How does a protein grip a surface where charged side chains, exposed backbone and greasy patches lie side by side? Covering nonpolar groups usually pays, but any polar group that loses its water needs a new partner. That is the problem this site on ribulose-phosphate 3-epimerase from Bacillota poses for a nanobody.

Target sequence: MKPNLVPSLLSADFSNLNGELQALQRAEISHLHLDVMDGQFVPNISFGPGLIAGLRPHTALFFDCHLMVKEPGHLYSAFADAGCQLLTIHQEAVTHLHREISQIRTLGLRAGVALNPATSLSTLDYVLEDLDLVLVMSVNPGYGGQSFIPSALDKIAALRKKLDARNPKCIIEVDGGIKEENVQAVLDAGANWIVAGSAVFAPGETEKRARSFREKLDAYVEKAKRCE

Starting nanobody: ELQLVESGGGLVQAGGSLTVSCAASGRTSDIYAMGWSRQAPGKERELVAVIFEPDRKVYADTVKGRFTISRDNAKNTLYLQMNSLKPEDTAMYYCAAETDEDLAFDYWGQGTQVTVSG

Co-folded model of the target and the binder:
Amino acid sequence: MKPNLVPSLLSADFSNLNGELQALQRAEISHLHLDVMDGQFVPNISFGPGLIAGLRPHTALFFDCHLMVKEPGHLYSAFADAGCQLLTIHQEAVTHLHREISQIRTLGLRAGVALNPATSLSTLDYVLEDLDLVLVMSVNPGYGGQSFIPSALDKIAALRKKLDARNPKCIIEVDGGIKEENVQAVLDAGANWIVAGSAVFAPGETEKRARSFREKLDAYVEKAKRCE
Amino acid sequence: ELQLVESGGGLVQAGGSLTVSCAASGRTSDIYAMGWSRQAPGKERELVAVIFEPDRKVYADTVKGRFTISRDNAKNTLYLQMNSLKPEDTAMYYCAAETDEDLAFDYWGQGTQVTVSG
């Protein structure tokens, strides 16, 4: 599975979102990570379906929506109507995980589940075949500027092994503290989609940084294939 | 391999109508979404309209109410009906498709030219 850079809109210049999206397009980025925060599951508020709907007609990017929202089930239709293509919910944010996944898929969307740093992979054991994506948080959600949590590498590797046996098409996404200098270890562990915020978005430099990071991912060679 | 071929472009007078179409061939069962983008000379490419599964349609504000996107799944053909055409609608119109391989609009046609005079 080819690695993909998925820039997090949260780090963009909100006074010039159209300019930021155009910079991503010029860098040939294909995916956009939309971090939705409700102020309850995490201590910050970000944006909702209204902003996303406003962006939708300005870009062909894939809308990868990450719901850091407590009990988000009443909102799925609104995010679908806004033009999201994948909804990721937190395992820790819902009472009835299997039902929530089914509801998202019934709307015609792809369904993902995110795990906080302390949350065990075993919580997914009975829904693993139903998922299009698993998001492994490599920082605690809701704050910027955190360093990558090294134990996430072991969790990614264990998840890769489970998915290869039971759902090999399922994407492993990783979010938190990822830069060009540490991304190879994350890919070697088995990650597919790399969420990056401030490593991509910067005043006047978004296109250059996005292109550099995307080119690094495009050049990635799987660890097994690098043998001499 | 998924292939997209646009047709139906041409010269039309302001206020007129035109339909462009996009025939998909190859791995058409993998198509998740299809859409139209356009690019005028010297301008950035802009999204015009998209159909997402199961049948959600999104239009750019500049074309809403005048353009209609539709898809005939039996023919693997995407349509864009353009009414009340204006000179600023003059552009190369590109068809795009998303497949479940990369979850991105990775497949693009060569484009069809629409020119609105007057």

All structures and binding effects here come from modeling and have not been tested experimentally. Residues are numbered sequentially along each chain, not by an antibody scheme.

The nanobody initially meets the target with its three binding loops, CDR1 to CDR3, and part of its framework. Each candidate is built from and compared with the incumbent, the best design so far.

The first candidate changes Tyr32 to Ile in CDR1 and Asp102 to Thr in CDR3, and is a far better predicted binder. Tyr32 hydrogen-bonds to the backbone of target Gly108 and rests against target Arg110, whereas Ile only grazes that arginine. Meanwhile, position 102 goes from brushing target His31 to making a backbone hydrogen bond with it. That bond may outweigh the loss, but neither change can be credited alone. Both carry forward.

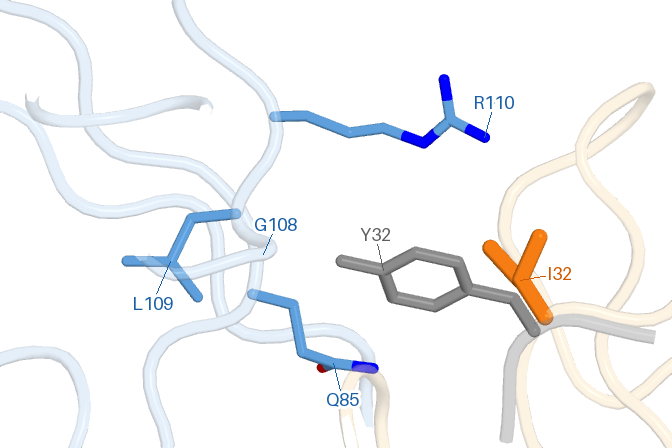
Tyr32 to Ile, with the old side chain gray, the new one orange, and target residues, including Gly108 and Arg110, blue. Here and below, any dashes link polar atoms that lie close in one sampled model; only those that persist from model to model count as bonds in the text.

Changing the binder's Arg56 to Lys, in CDR2, is predicted to diminish binding sharply. Arginine hydrogen-bonds to the backbone of target Ala80 and lies against that residue and Asp81. Lysine keeps the charge, yet yields no reliable binding arrangement, suggesting that charge alone is insufficient.

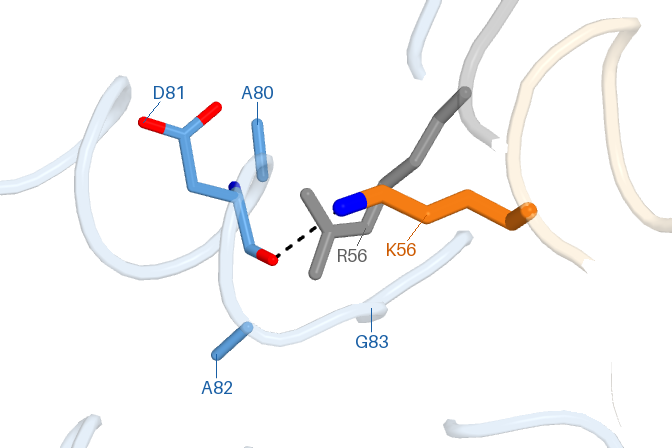
Binder Arg56 to Lys, near target Ala80 and Asp81.

Pairing Phe52 to Gln in CDR2 with Glu98 to Ser in CDR3 gives a much poorer predicted binder. In the incumbent, Phe52 presses against target Arg56 and Gln85, while Glu98 contacts target Phe62 and hydrogen-bonds to the same Gln85. The candidate cannot be placed with confidence, and either loss could be responsible.

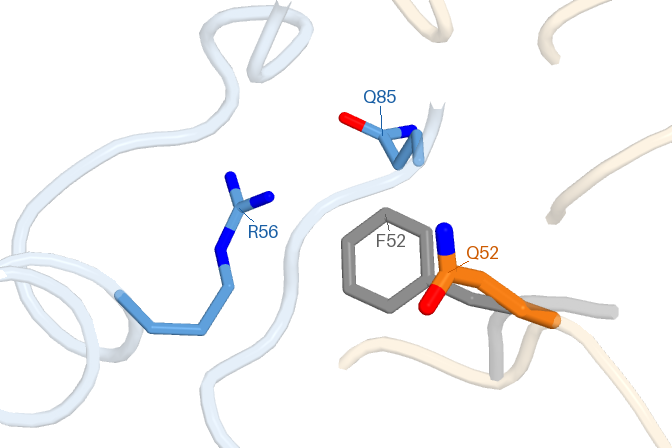
Phe52 to Gln, overlaid on the incumbent's pose beside target Arg56 and Gln85.

With Arg56 changed to Gly, the nanobody is predicted to bind far more weakly. Glycine has no side chain to reach target Ala80 and Asp81, which may be why no convincing complex emerges.

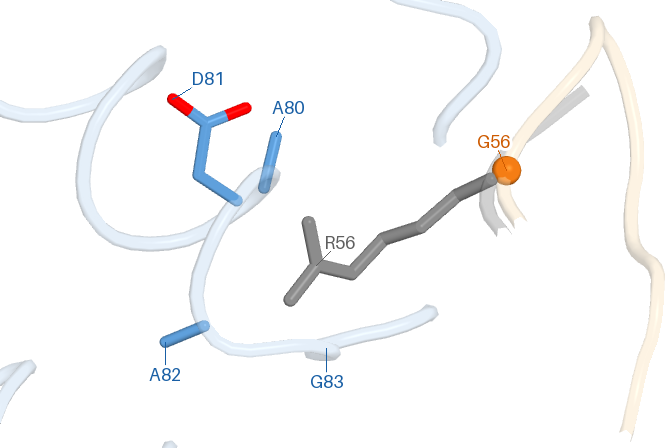
Binder Arg56 to Gly, laid onto the incumbent's pose near target Ala80 and Asp81.

Pro54 to Gly, also in CDR2, is computed to be favorable. Proline only skims target Leu107, and glycine makes no lasting contact. Elsewhere, however, binder Glu53 gains a salt bridge to target Arg110, and binder Leu47 meets target Thr59. Removing proline's rigid ring plausibly lets the loop settle and its neighbors engage. Gly54 joins the incumbent.

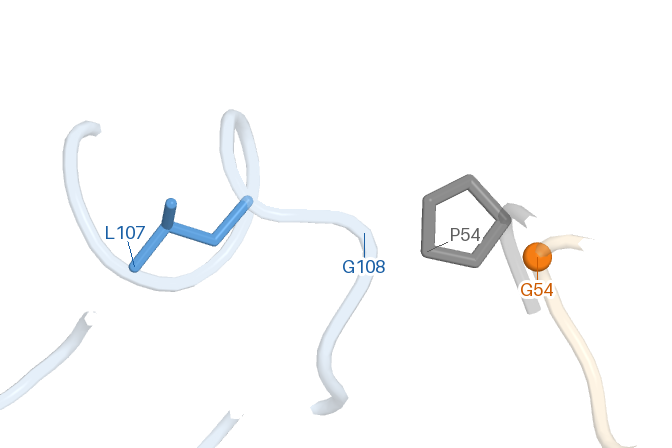
Pro54 to Gly, near target Leu107 and Gly108.

Changing Phe52 to Trp makes a far poorer predicted binder. Phenylalanine fits against target Arg56 and Gln85, but with tryptophan the nanobody's placement becomes uncertain. Both are aromatic, so the larger ring system may simply not fit.

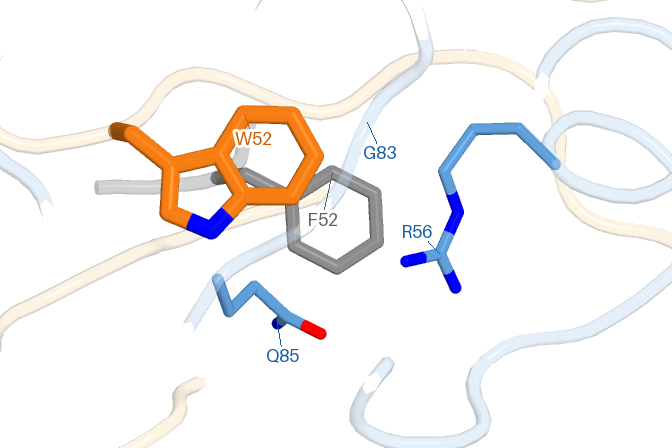
Phe52 to Trp, among target Arg56, Gly83 and Gln85.

Further along CDR2, Val58 to Trp is predicted to boost binding. Both side chains lie against target Arg56 and Pro57, but the broad indole probably covers them more fully. The framework contacts shift too: binder Leu47 adds contact with target Arg56 and a backbone-to-backbone hydrogen bond with target Pro57. Binder Glu44 trades its salt bridge with target Arg26 for contact with target Gln22, and binder Arg45 loses a hydrogen bond to target Gln25. Trp58 is kept.

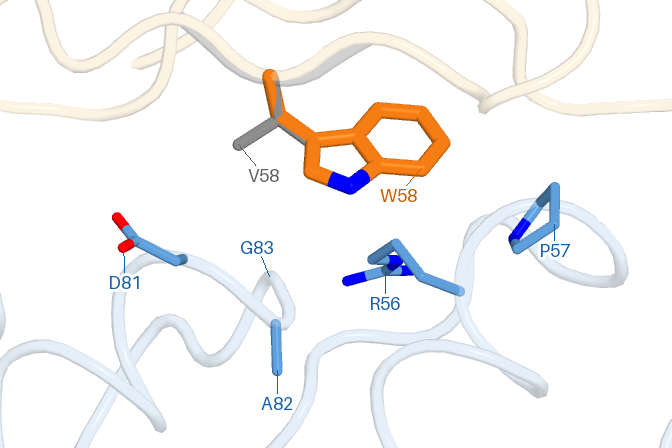
Val58 to Trp near target Arg56 and Pro57, with the previous binder laid onto the new pose.

The next candidate combines Trp58 to Asp with Phe105 to Met in CDR3, and is computed to be strongly unfavorable. It removes one ring from target Arg56 and Pro57 and another from target Ala60, leaving no dependable complex. Lost nonpolar coverage is a likely cause, though the two effects cannot be separated.

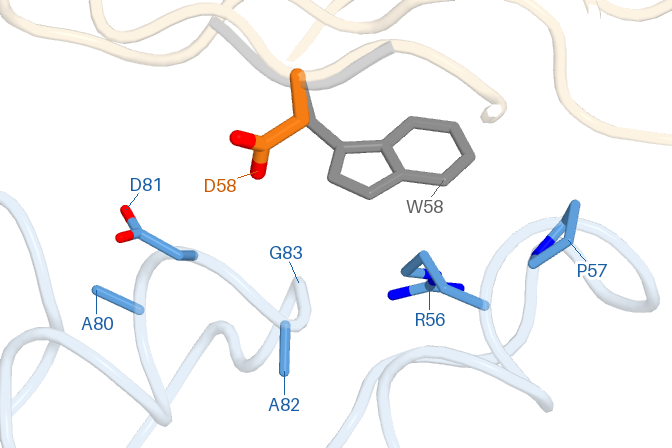
Trp58 to Asp, overlaid on the incumbent's pose beside target Arg56 and Pro57.

Leu103 to Arg, in CDR3, yields a poorer predicted binder. Leucine nestles against target Phe62, Arg110 and Trp193 while its backbone hydrogen-bonds to target His31. Arginine keeps that bond and reaches target Ile171 and the backbone of Lys169, but leaves Phe62 and brings positive charge close to Arg110. Binder Thr102 also loses its hydrogen bond. Repulsion and these losses seem to outweigh the added reach.

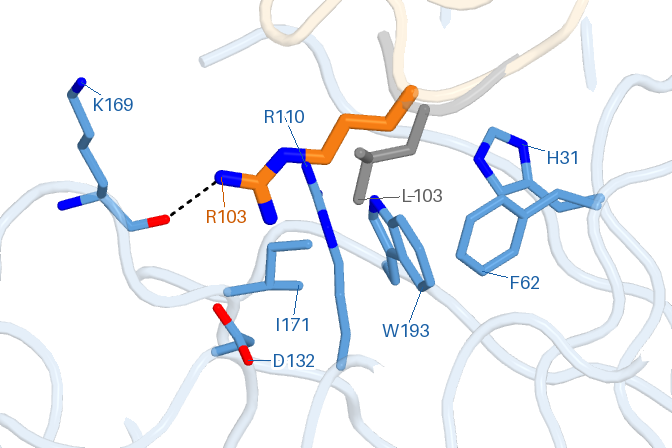
Leu103 to Arg, among target Phe62, Arg110, Lys169 and Trp193.

When the binder's Arg56 is changed to Met, predicted binding weakens greatly. By now the arginine hydrogen-bonds to the backbones of both target Ala80 and Cys84. Methionine is long but its side chain cannot donate such bonds, which could explain why it gives no well-defined complex.

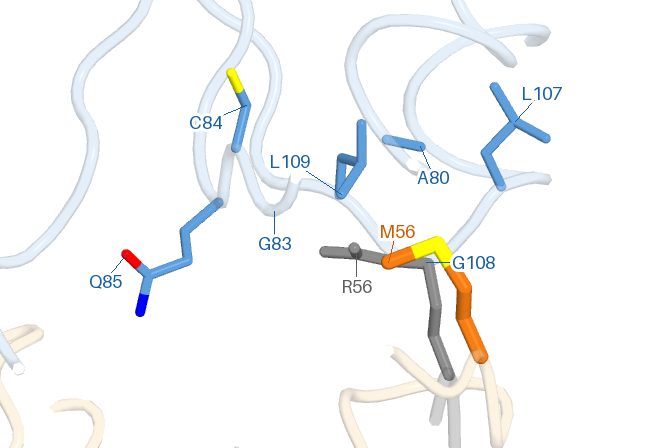
Binder Arg56 to Met, near target Ala80 and Cys84.

Leu103 to Asp is predicted to diminish binding. Aspartate forms a salt bridge with target Arg110, as does binder Glu98, and still touches target Trp193. However, its contact with target Phe62 disappears, along with the backbone bonds from binder positions 102 and 103 to target His31. Pairing charges apparently does not repay those losses.

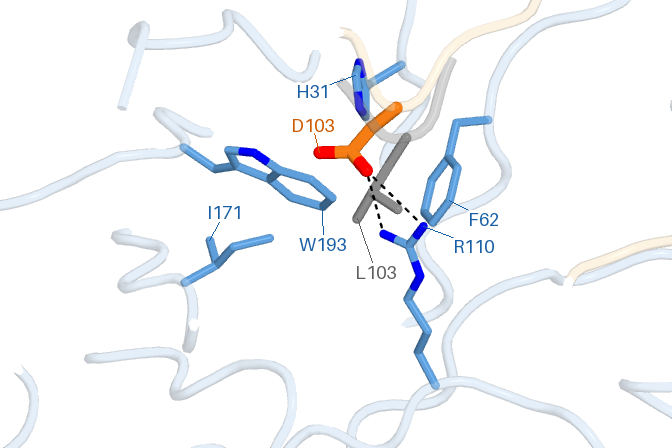
Leu103 to Asp, among target His31, Phe62, Arg110 and Trp193.

A candidate changing Leu103 to Phe is predicted to bind much more weakly. The ring retains all of leucine's partners and adds target Ile171, so the contacts do not explain the result. Crowding is one possibility.

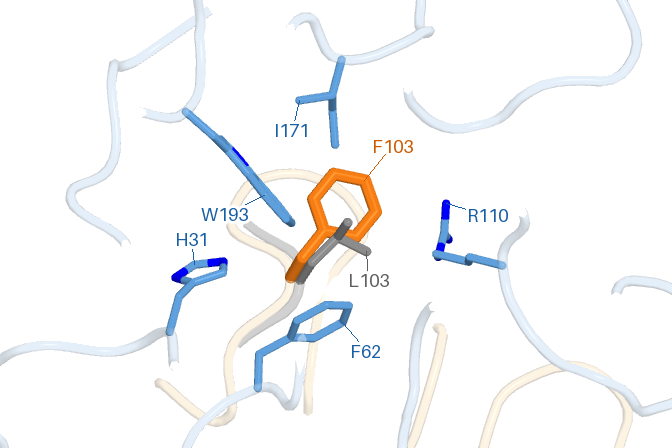
Leu103 to Phe, beside target Phe62, Ile171 and Trp193.

Together, Phe52 to Gln and Phe105 to Asp are computed to be highly unfavorable. The incumbent's Phe52 now sits against target Gly83 and Gln85, and its Phe105 covers target Ala60. With polar groups replacing both rings, no trustworthy arrangement appears, perhaps because one or both patches lose their cover.

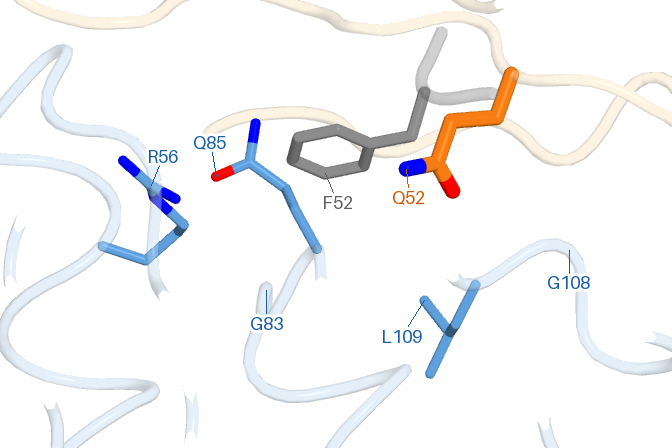
Phe52 to Gln, near target Gly83 and Gln85.

Trp58 to Phe, combined with Ala104 to Lys in CDR3, produces a far poorer predicted binder. Tryptophan covers target Arg56 and Pro57, while alanine lightly brushes target Ser30 and His31. The new contacts are too uncertain to read. The smaller ring, the long charged lysine, or both could be at fault.

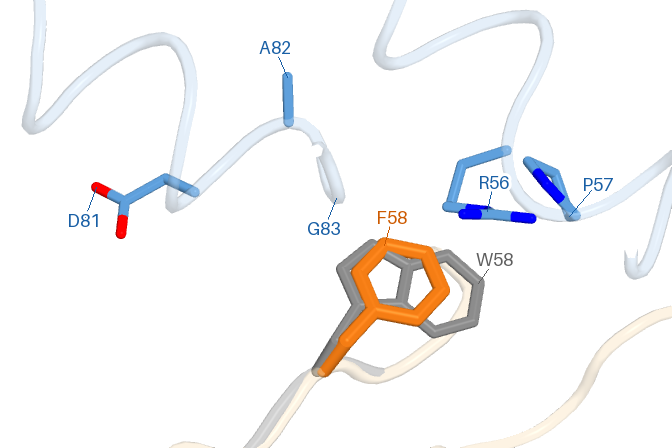
Trp58 to Phe, laid onto the incumbent's pose near target Arg56 and Pro57.

Changing the binder's Arg56 to Val is predicted to diminish binding severely. The model finds no secure placement, consistent with a short, nonpolar side chain being unable to replace the bonds to target Ala80 and Cys84.

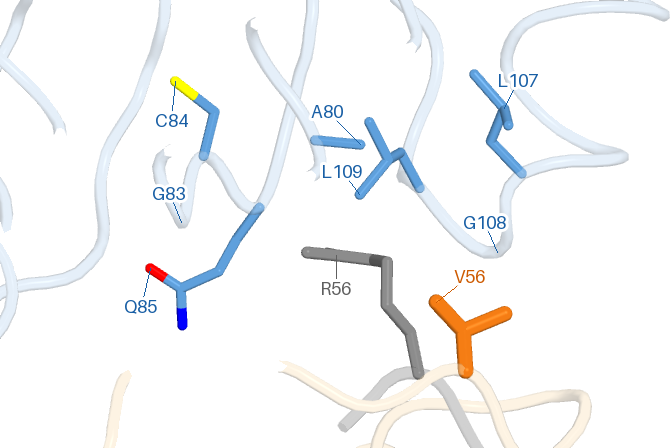
Binder Arg56 to Val, beside target Ala80, Gly83 and Cys84.

With Arg56 changed to Glu, the nanobody is a much poorer predicted binder. Its position on the target is again unresolved. Arginine presumably donates hydrogen bonds to the backbone oxygens of target Ala80 and Cys84, and a negatively charged acceptor would suit them badly.

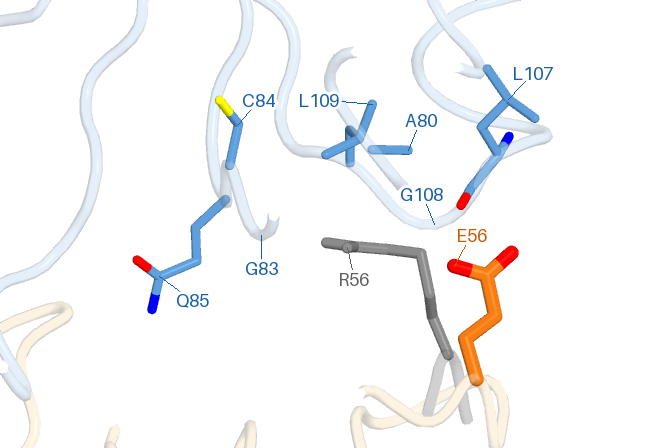
Binder Arg56 to Glu, overlaid on the incumbent's pose near target Ala80 and Cys84.

The best design of the series carries Tyr32 to Ile, Pro54 to Gly, Val58 to Trp and Asp102 to Thr. It is predicted to bind far more tightly than the start, with a confidently modeled interface.

Final nanobody: ELQLVESGGGLVQAGGSLTVSCAASGRTSDIIAMGWSRQAPGKERELVAVIFEGDRKWYADTVKGRFTISRDNAKNTLYLQMNSLKPEDTAMYYCAAETDETLAFDYWGQGTQVTVSG

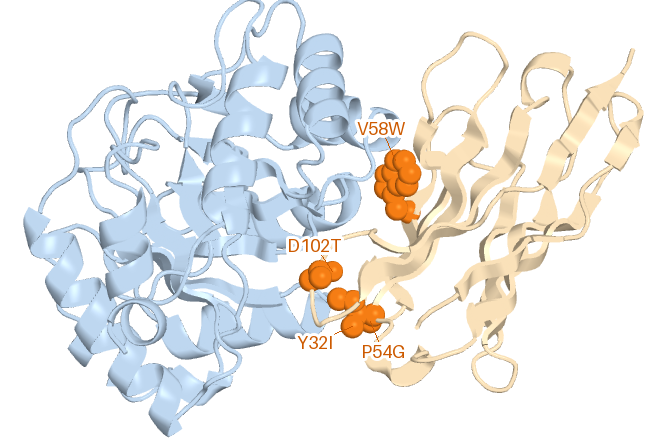
The final complex, with the target pale blue, the binder pale orange, and side chains that differ from the start as orange spheres.

The predictions favor a binder anchored through CDR2 and CDR3. In CDR2, they call for arginine at 56 to bond with the target's backbone, and every replacement tried, even lysine, fares far worse. Ring size depends on the spot: phenylalanine beats tryptophan at 52, while tryptophan beats valine at 58. Glycine is preferred to proline at 54, possibly because it frees binder Glu53 to pair with target Arg110.

In CDR3, they favor a medium-sized, nonpolar leucine at 103 against target Phe62, Arg110 and Trp193, with backbone bonds from binder positions 102 and 103 to target His31. The binder's Ile32, Glu98, Thr102 and Phe105 are worth retaining, though their support comes only from paired changes. Avoid charge or an aromatic ring at 103, and be wary of trading the interface's rings for polar groups. On this surface, an extra contact or salt bridge does not by itself make a better predicted binder.